Q: The target is release factor glutamine methyltransferase from Eubacteriales: MSTYRDLLRWGRMELNRAHIPDGDLDAWYLMEYVFEMDRAHYFLRESEEAGSQEEEYRRLISLRCGRIPLQHLTHQAWFMGLEFYVDGRVLVPRQDTEILVEEAVRRLEDGQRLLDMCTGSGCILLSILSQKPCCKGTGVDLSADALEVARLNGRRLNITADFRQSDLFTDIGGRYEMIVSNPPYIPTGVIPTLEEEVRSYDPNLALDGGEDGLSFYRRIVEQASTRLEDGGWLLFEIGHDQGRCVRDMMENAGYGELQVVKDLAGRDRVVLGRRMYRRNRDV

The starting design is an 88-residue minibinder: MSRVLTRRQRADLRRSLFHFYEAVRENPEAGEKVYRRLRLYANRGHFESIRELLRESFSPEELAEFRRRLEERARTEEQREFVRELFR

The predicted pose of the binder on its target:
Amino acid sequence: MSTYRDLLRWGRMELNRAHIPDGDLDAWYLMEYVFEMDRAHYFLRESEEAGSQEEEYRRLISLRCGRIPLQHLTHQAWFMGLEFYVDGRVLVPRQDTEILVEEAVRRLEDGQRLLDMCTGSGCILLSILSQKPCCKGTGVDLSADALEVARLNGRRLNITADFRQSDLFTDIGGRYEMIVSNPPYIPTGVIPTLEEEVRSYDPNLALDGGEDGLSFYRRIVEQASTRLEDGGWLLFEIGHDQGRCVRDMMENAGYGELQVVKDLAGRDRVVLGRRMYRRNRDV
Amino acid sequence: MSRVLTRRQRADLRRSLFHFYEAVRENPEAGEKVYRRLRLYANRGHFESIRELLRESFSPEELAEFRRRLEERARTEEQREFVRELFR
Repeated sequence: MSTYRDLLRWGRMELNRAHIPDGDLDAWYLMEYVFEMDRAHYFLRESEEAGSQEEEYRRLISLRCGRIPLQHLTHQAWFMGLEFYVDGRVLVPRQDTEILVEEAVRRLEDGQRLLDMCTGSGCILLSILSQKPCCKGTGVDLSADALEVARLNGRRLNITADFRQSDLFTDIGGRYEMIVSNPPYIPTGVIPTLEEEVRSYDPNLALDGGEDGLSFYRRIVEQASTRLEDGGWLLFEIGHDQGRCVRDMMENAGYGELQVVKDLAGRDRVVLGRRMYRRNRDV
Repeated sequence: MSRVLTRRQRADLRRSLFHFYEAVRENPEAGEKVYRRLRLYANRGHFESIRELLRESFSPEELAEFRRRLEERARTEEQREFVRELFR
């Protein structure tokens, strides 16, 4: 029988032995998670025996030693100042993706319809709707498992959104004033070089953008032209070296008001453009 | 209303604050984006947690630089007062 102090020491040692970055912090967070204990309660109780949940704590530490992302163990991810549920069914939201939400919110008007293509955990769509509650949102993903997570997040945040399974626009009707997407954009050959947590445990479907990383951008740009209202916006998160390619792709498809927006580190992160007005006259 | 954050949530927020600081130090144009993000976080109830983490996680010299970089990009008195109170 181990005390809380013995378990915390053991957890820290195991994570350090496994070379987990921030291992001491992770060992504490898993203790707080398993035992629902804050720091003040720990100081008062650290010499008490941990009891029946000791084995769950040990199990989670071992999984973290195996490089399962902390967010998949705690089922919590911070994004846009909100807490989202996550697990192995979805990509863990990244801080860089917050730029896409910000650009969307700046352009979205009350009452407008928004589509989030490749919605994953729903973090983009739900974050936008949290700031624009009079808008109507639809989130689309190929993965039914991801949509279960997205629907859970909608319920937890008390935000109404419509989550639908579809391969891009295949099973989606209607027109929208805004389409946003953070699609898979990592070239297939680059995936083996990613950090182990990302490479091994985020769903590969959420990462793989085809041989050149541009497959989803081409498909979405092609298909979105008939699904946006006149003057509607198309916004993408992109890899830092994809800005020119995606911008040119949108330009060639007839989008105007094109911008490449940088993240906080000054790297290209978002490409956006506006569907230009279609003329009704043939001359 | 301020919310009590878990240790993991505080670690995530702390990581965000370091990222914001590095951004405004290295990229003068980041200040407006960082301000908007800090405002959003405060509006979600995290204002006091941000103040606590700034004091816990940054040296006085870093805090002064962080504040100055944000104040350089402030365009309204409301923005300047927000930054002043956050770094108080």

A: None of these binders has been made or assayed; all structures and binding effects are predictions.

Q: What happens when binder Arg37, in helix 2, changes to Gly?

A: The design comes out far behind in the prediction, so the start remains the reference. Arg37 forms salt bridges with target Glu98 and Glu102, whereas the glycine version cannot be placed reliably on the target. Losing a positive charge at this acidic patch is a likely cause, and glycine may also loosen the helix.

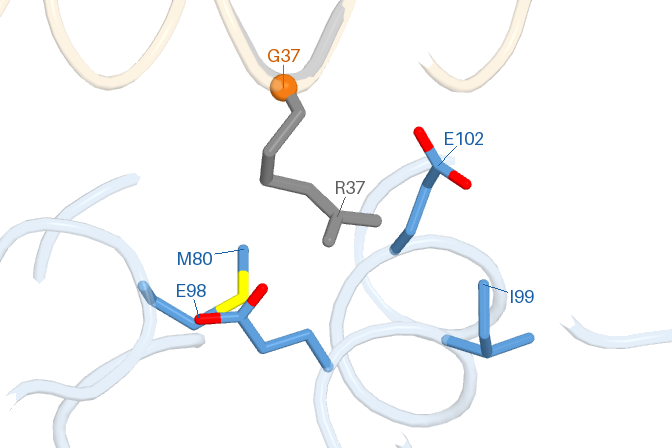
Arg37 to Gly, overlaid on the earlier pose, with the old side chain gray, the new residue orange, and target Met80, Glu98, Ile99 and Glu102 blue. These views use one predicted model apiece and draw its polar contacts as dashes; the text goes by what most predictions agree on, which may be fewer bonds.

Q: What about Arg8 to Leu, in the binder's first helix?

A: Predicted binding is essentially unchanged, and the reference stays. Arg8 has no consistent partner, while leucine rests against target Tyr29, Thr74 and Gln76. The added contact brings no evident benefit.

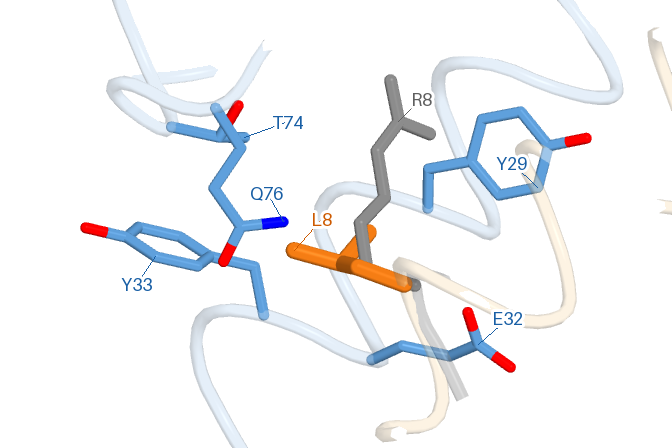
Arg8 to Leu near target Tyr29, Thr74 and Gln76, with the old binder overlaid on the new pose.

Q: How do Ala30 to Leu and Arg37 to Tyr fare together in helix 2?

A: They are predicted to impair binding severely, and neither is kept. Leu30 presses against target Leu264, which alanine only grazes. Tyr37 meets target Ile99, Glu102 and Leu264 and hydrogen-bonds to the Ile99 backbone, but the arginine's salt bridges disappear. Binder Lys33 picks up bridges to target Glu102 and Glu103, while binder Val34 leaves Leu264. The changes cannot be separated here, though the result fits a need for Arg37, as the glycine design does.

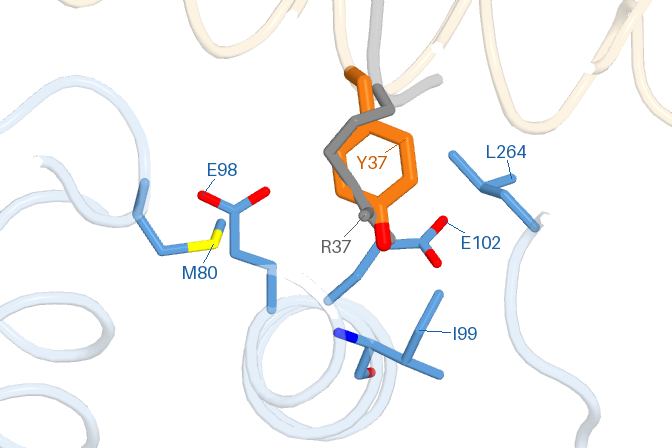
Arg37 to Tyr among target Glu98, Ile99, Glu102 and Leu264.

Q: And His46 to Leu, in helix 3?

A: This design comes out ahead in the prediction and becomes the reference. Both side chains lie against target Trp78, but leucine gives up histidine's hydrogen bond to the backbone of target Gly81. Binder Arg3 takes over that bond, and binder His19 gains one to target Gln95. A nonpolar residue may suit this spot because it leaves Gly81 available to Arg3.

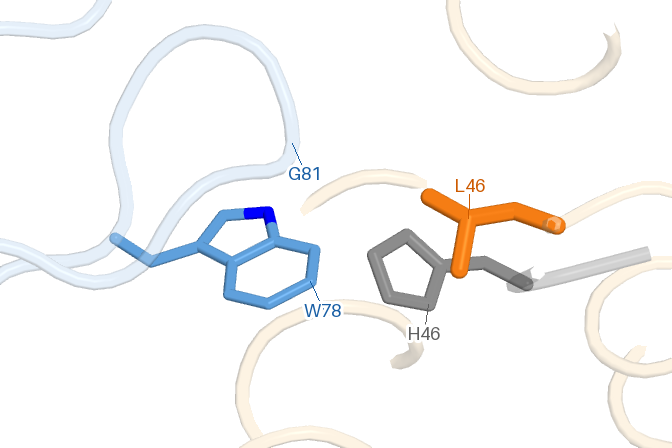
His46 to Leu beside target Trp78 and Gly81.

Q: With Leu46 in place, what does His19 to Gln do in helix 1?

A: The prediction is about level, so His19 stays. Either residue touches target Gln95 and hydrogen-bonds to it, suggesting that an amide can stand in for histidine's polar ring. Binder Leu40 loses contact with target Met80, with no clear overall cost.

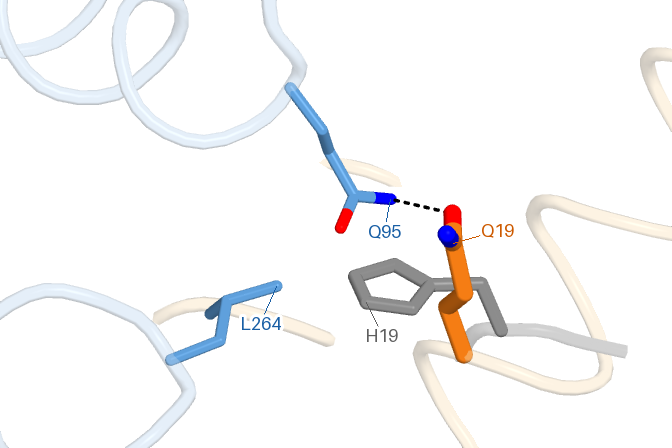
His19 to Gln with target Gln95 and Leu264.

Q: What follows from Tyr35 to Ile, in helix 2?

A: It is predicted to improve binding, and Ile35 joins Leu46 in the reference. Neither tyrosine nor isoleucine holds a lasting contact with the target, but other positions shift. Binder Arg37 now reaches target Met80, and binder Leu40 meets target Glu102 and forms a hydrogen bond from its own backbone to target Gln131. Meanwhile, binder His19 loses its bond to target Gln95, and binder Arg44 loses its bond to the target's Met80 backbone and its contact with Leu82. The effect may be indirect, through how helix 2 settles, but the contacts give no clear explanation.

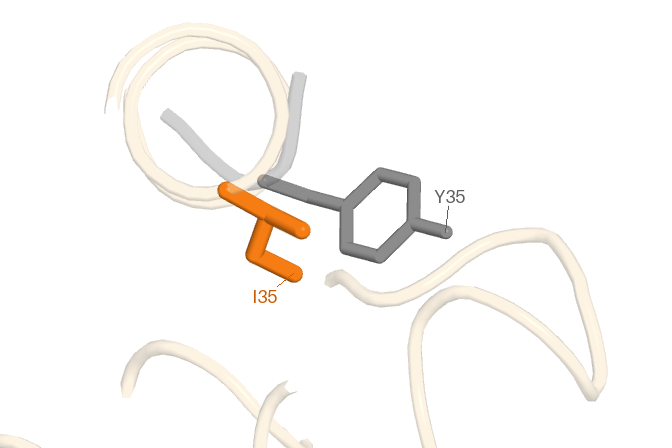
Tyr35 to Ile, with no target residue near enough to show.

Q: Suppose Arg14 to Glu in helix 1 is paired with Asn43 to Leu in helix 2?

A: That design falls far behind in the prediction, and the reference stands. Glu14 makes a salt bridge with target Arg39, where Arg14 has no regular partner. Leu43, however, cannot keep asparagine's hydrogen bond to target Gln131. Binder Arg36 and Leu40 also lose their packing against target Glu102, and Leu40 leaves target Met80. A looser helix 2 contact may outweigh the new charge pair, though either change could be responsible.

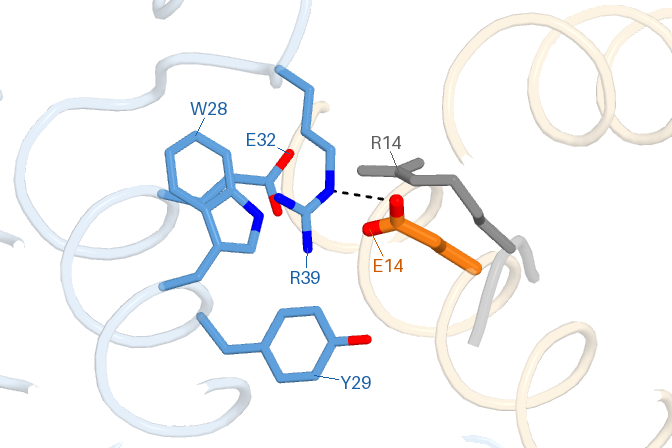
Arg14 to Glu with target Trp28, Tyr29, Glu32 and Arg39.

Q: How does Leu46 to Gln, in helix 3, compare?

A: Glutamine is predicted to impair binding, so leucine stays. Both contact target Trp78 and Gly81. Glutamine also hydrogen-bonds to the Gly81 backbone, and binder Arg3 loses its own bond there. This echoes histidine and suggests that polar side chains at 46 compete with Arg3.

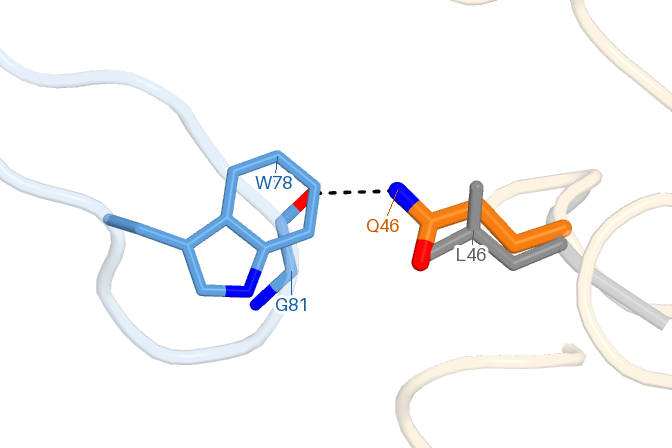
Leu46 to Gln beside target Trp78 and Gly81.

Q: What about Arg15 to Leu, in helix 1?

A: It comes out behind in the prediction and is dropped. Arg15 forms a salt bridge with target Asp26, while leucine finds no stable partner. Binder Asn43 also loses its bond to target Gln131, although binder His19 regains its bond to target Gln95. The positive charge at 15 appears useful.

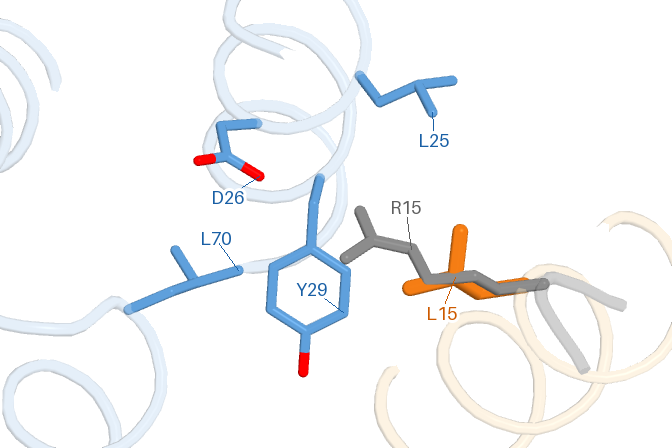
Arg15 to Leu near target Leu25, Asp26, Tyr29 and Leu70.

Q: Further along that helix, what does Ala23 to Phe do?

A: The prediction puts it behind the reference, which keeps alanine. Ala23 already sits against target Leu264. Phenylalanine extends that contact to target Ala265, but binder His19 comes away from target Gln95. The bulky ring may keep helix 1 from sitting as closely.

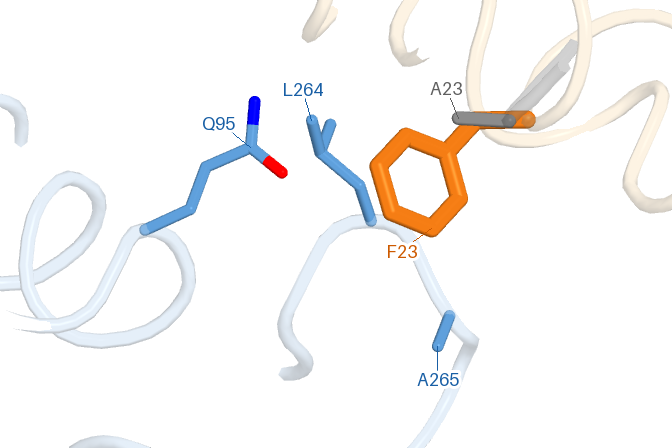
Ala23 to Phe with target Gln95, Leu264 and Ala265.

Q: And Tyr41 to Phe, in helix 2?

A: Removing the hydroxyl is predicted to impair binding, so Tyr41 is retained. The ring still lies on target Met80 and Gly81 but cannot hydrogen-bond to target Glu98. Elsewhere in the binder, His19 and Arg44 gain contacts while Gln9, Leu40 and Asn43 lose some. The simplest reading is that the bond to Glu98 matters.

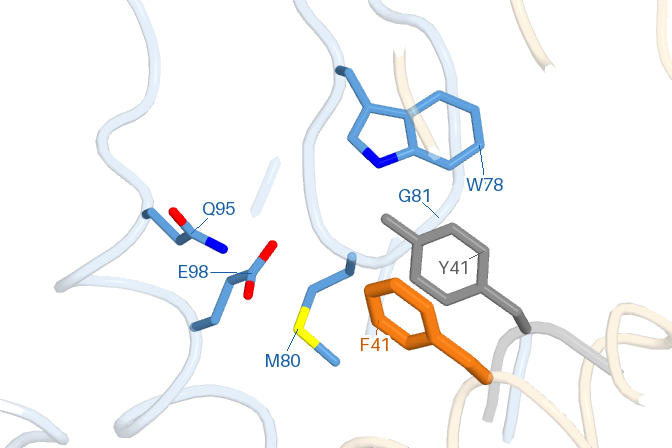
Tyr41 to Phe among target Trp78, Met80, Gly81 and Glu98.

Q: What if Tyr41 to Asn comes with Asn43 to Tyr, in the same helix?

A: The pair lands far behind in the prediction and is not carried forward. The short Asn41 only brushes target Met80 and Gly81 and lacks the bond to Glu98. Tyr43 loses the bond to target Gln131, and binder Leu40 lets go of target Glu102 and Gln131. Binder Ser16 also loses a bond to target Trp78, and gains at binder Arg15, Lys33 and Arg44 do not compensate. Both changed positions give up interactions, so their shares of the loss are unclear.

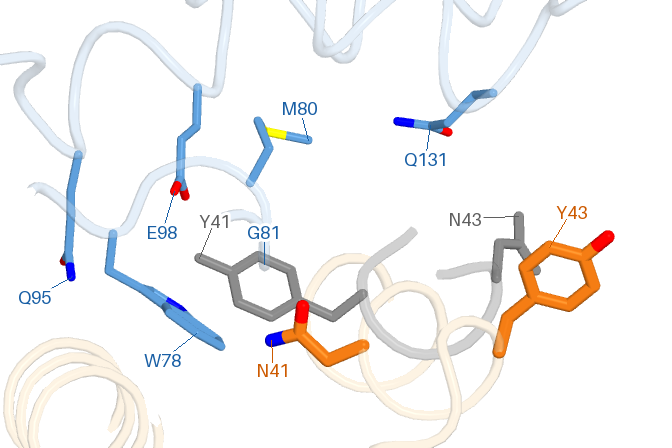
Tyr41 to Asn and Asn43 to Tyr with target Met80, Gly81, Glu98 and Gln131.

Q: How about Asn27 to Ile, in the loop after helix 1, with Arg44 to Leu in helix 2?

A: Together they are predicted to improve binding, and both enter the reference. Position 27 trades a hydrogen bond to the backbone of target Leu264 for packing against Ala265. Arg44 contacts target Ser130, and Leu44 keeps that contact while adding Gly81 and Leu82. Binder Arg15 now meets target Tyr29 and forms a salt bridge with Glu32, and binder Lys33 reaches target Ile99, while binder Ala11 and Ala30 lose contacts. Nonpolar side chains plausibly fit these uncharged patches, but neither change can be credited alone.

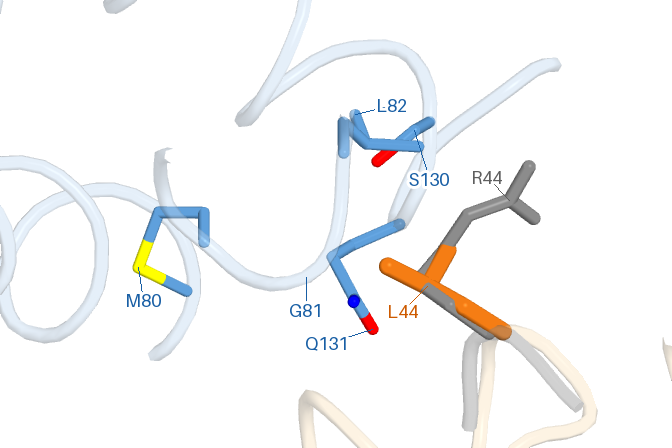
Arg44 to Leu with target Gly81, Leu82, Ser130 and Gln131.

Q: What does Leu46 to Ile do in helix 3?

A: It makes little difference to the prediction, so the reference keeps Leu46. Leucine here touches target Gly81, whereas isoleucine has no persistent contact, and binder Tyr41 gains one with target Trp78. Being nonpolar may matter more at 46 than any particular packing.

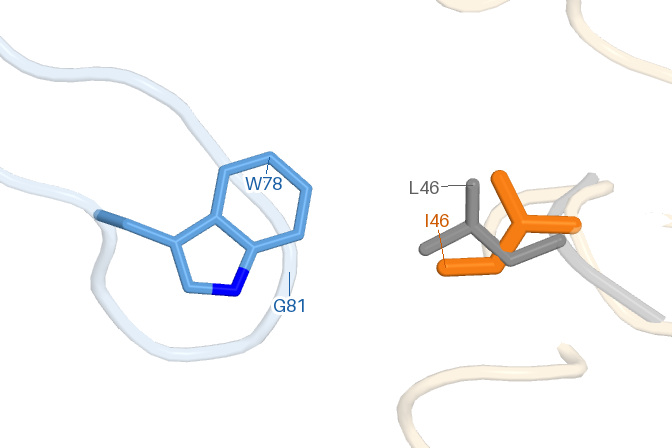
Leu46 to Ile beside target Trp78 and Gly81.

Q: Which design ranks best overall?

A: The one combining Asn27 to Ile, Tyr35 to Ile, Arg44 to Leu and His46 to Leu. It comes out far ahead of the start in the prediction, with a confidently modelled interface. Its sequence is: MSRVLTRRQRADLRRSLFHFYEAVREIPEAGEKVIRRLRLYANLGLFESIRELLRESFSPEELAEFRRRLEERARTEEQREFVRELFR

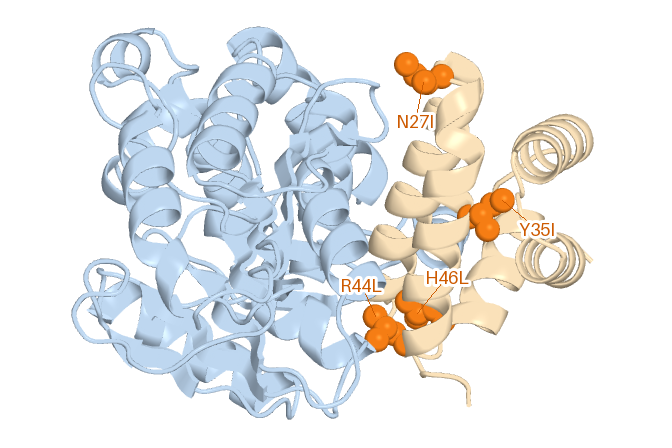
The whole final complex, with the target pale blue, the binder pale orange and side chains that differ from the start as orange spheres.

Q: What does this target want from a binder?

A: The predictions favor positive charge facing the target's Glu98, Glu102 and Glu103, supplied by binder Arg36 and Arg37. Beside them, they favor tyrosine at 41, its ring on target Met80 and Gly81 and its hydroxyl bonded to Glu98. Binder Leu40 and Asn43 hold target Gln131.

Along helix 1, binder Gln9, Asp12, Leu13 and Ser16 gather around target Trp78, and arginine is preferred to leucine at 15, within reach of acidic partners. Binder Phe20, Ala23, Lys33 and Val34 surround target Leu264. Aliphatic side chains are favored at binder 46, at 35 despite its lack of steady contact, and at 27 and 44 as a pair.

The predictions argue against replacing Arg37 or Arg15, removing the hydroxyl of Tyr41, or placing a bulky ring at 23 or a polar side chain at 46. Replacing Asn43 also looks risky, though that evidence comes only from paired changes.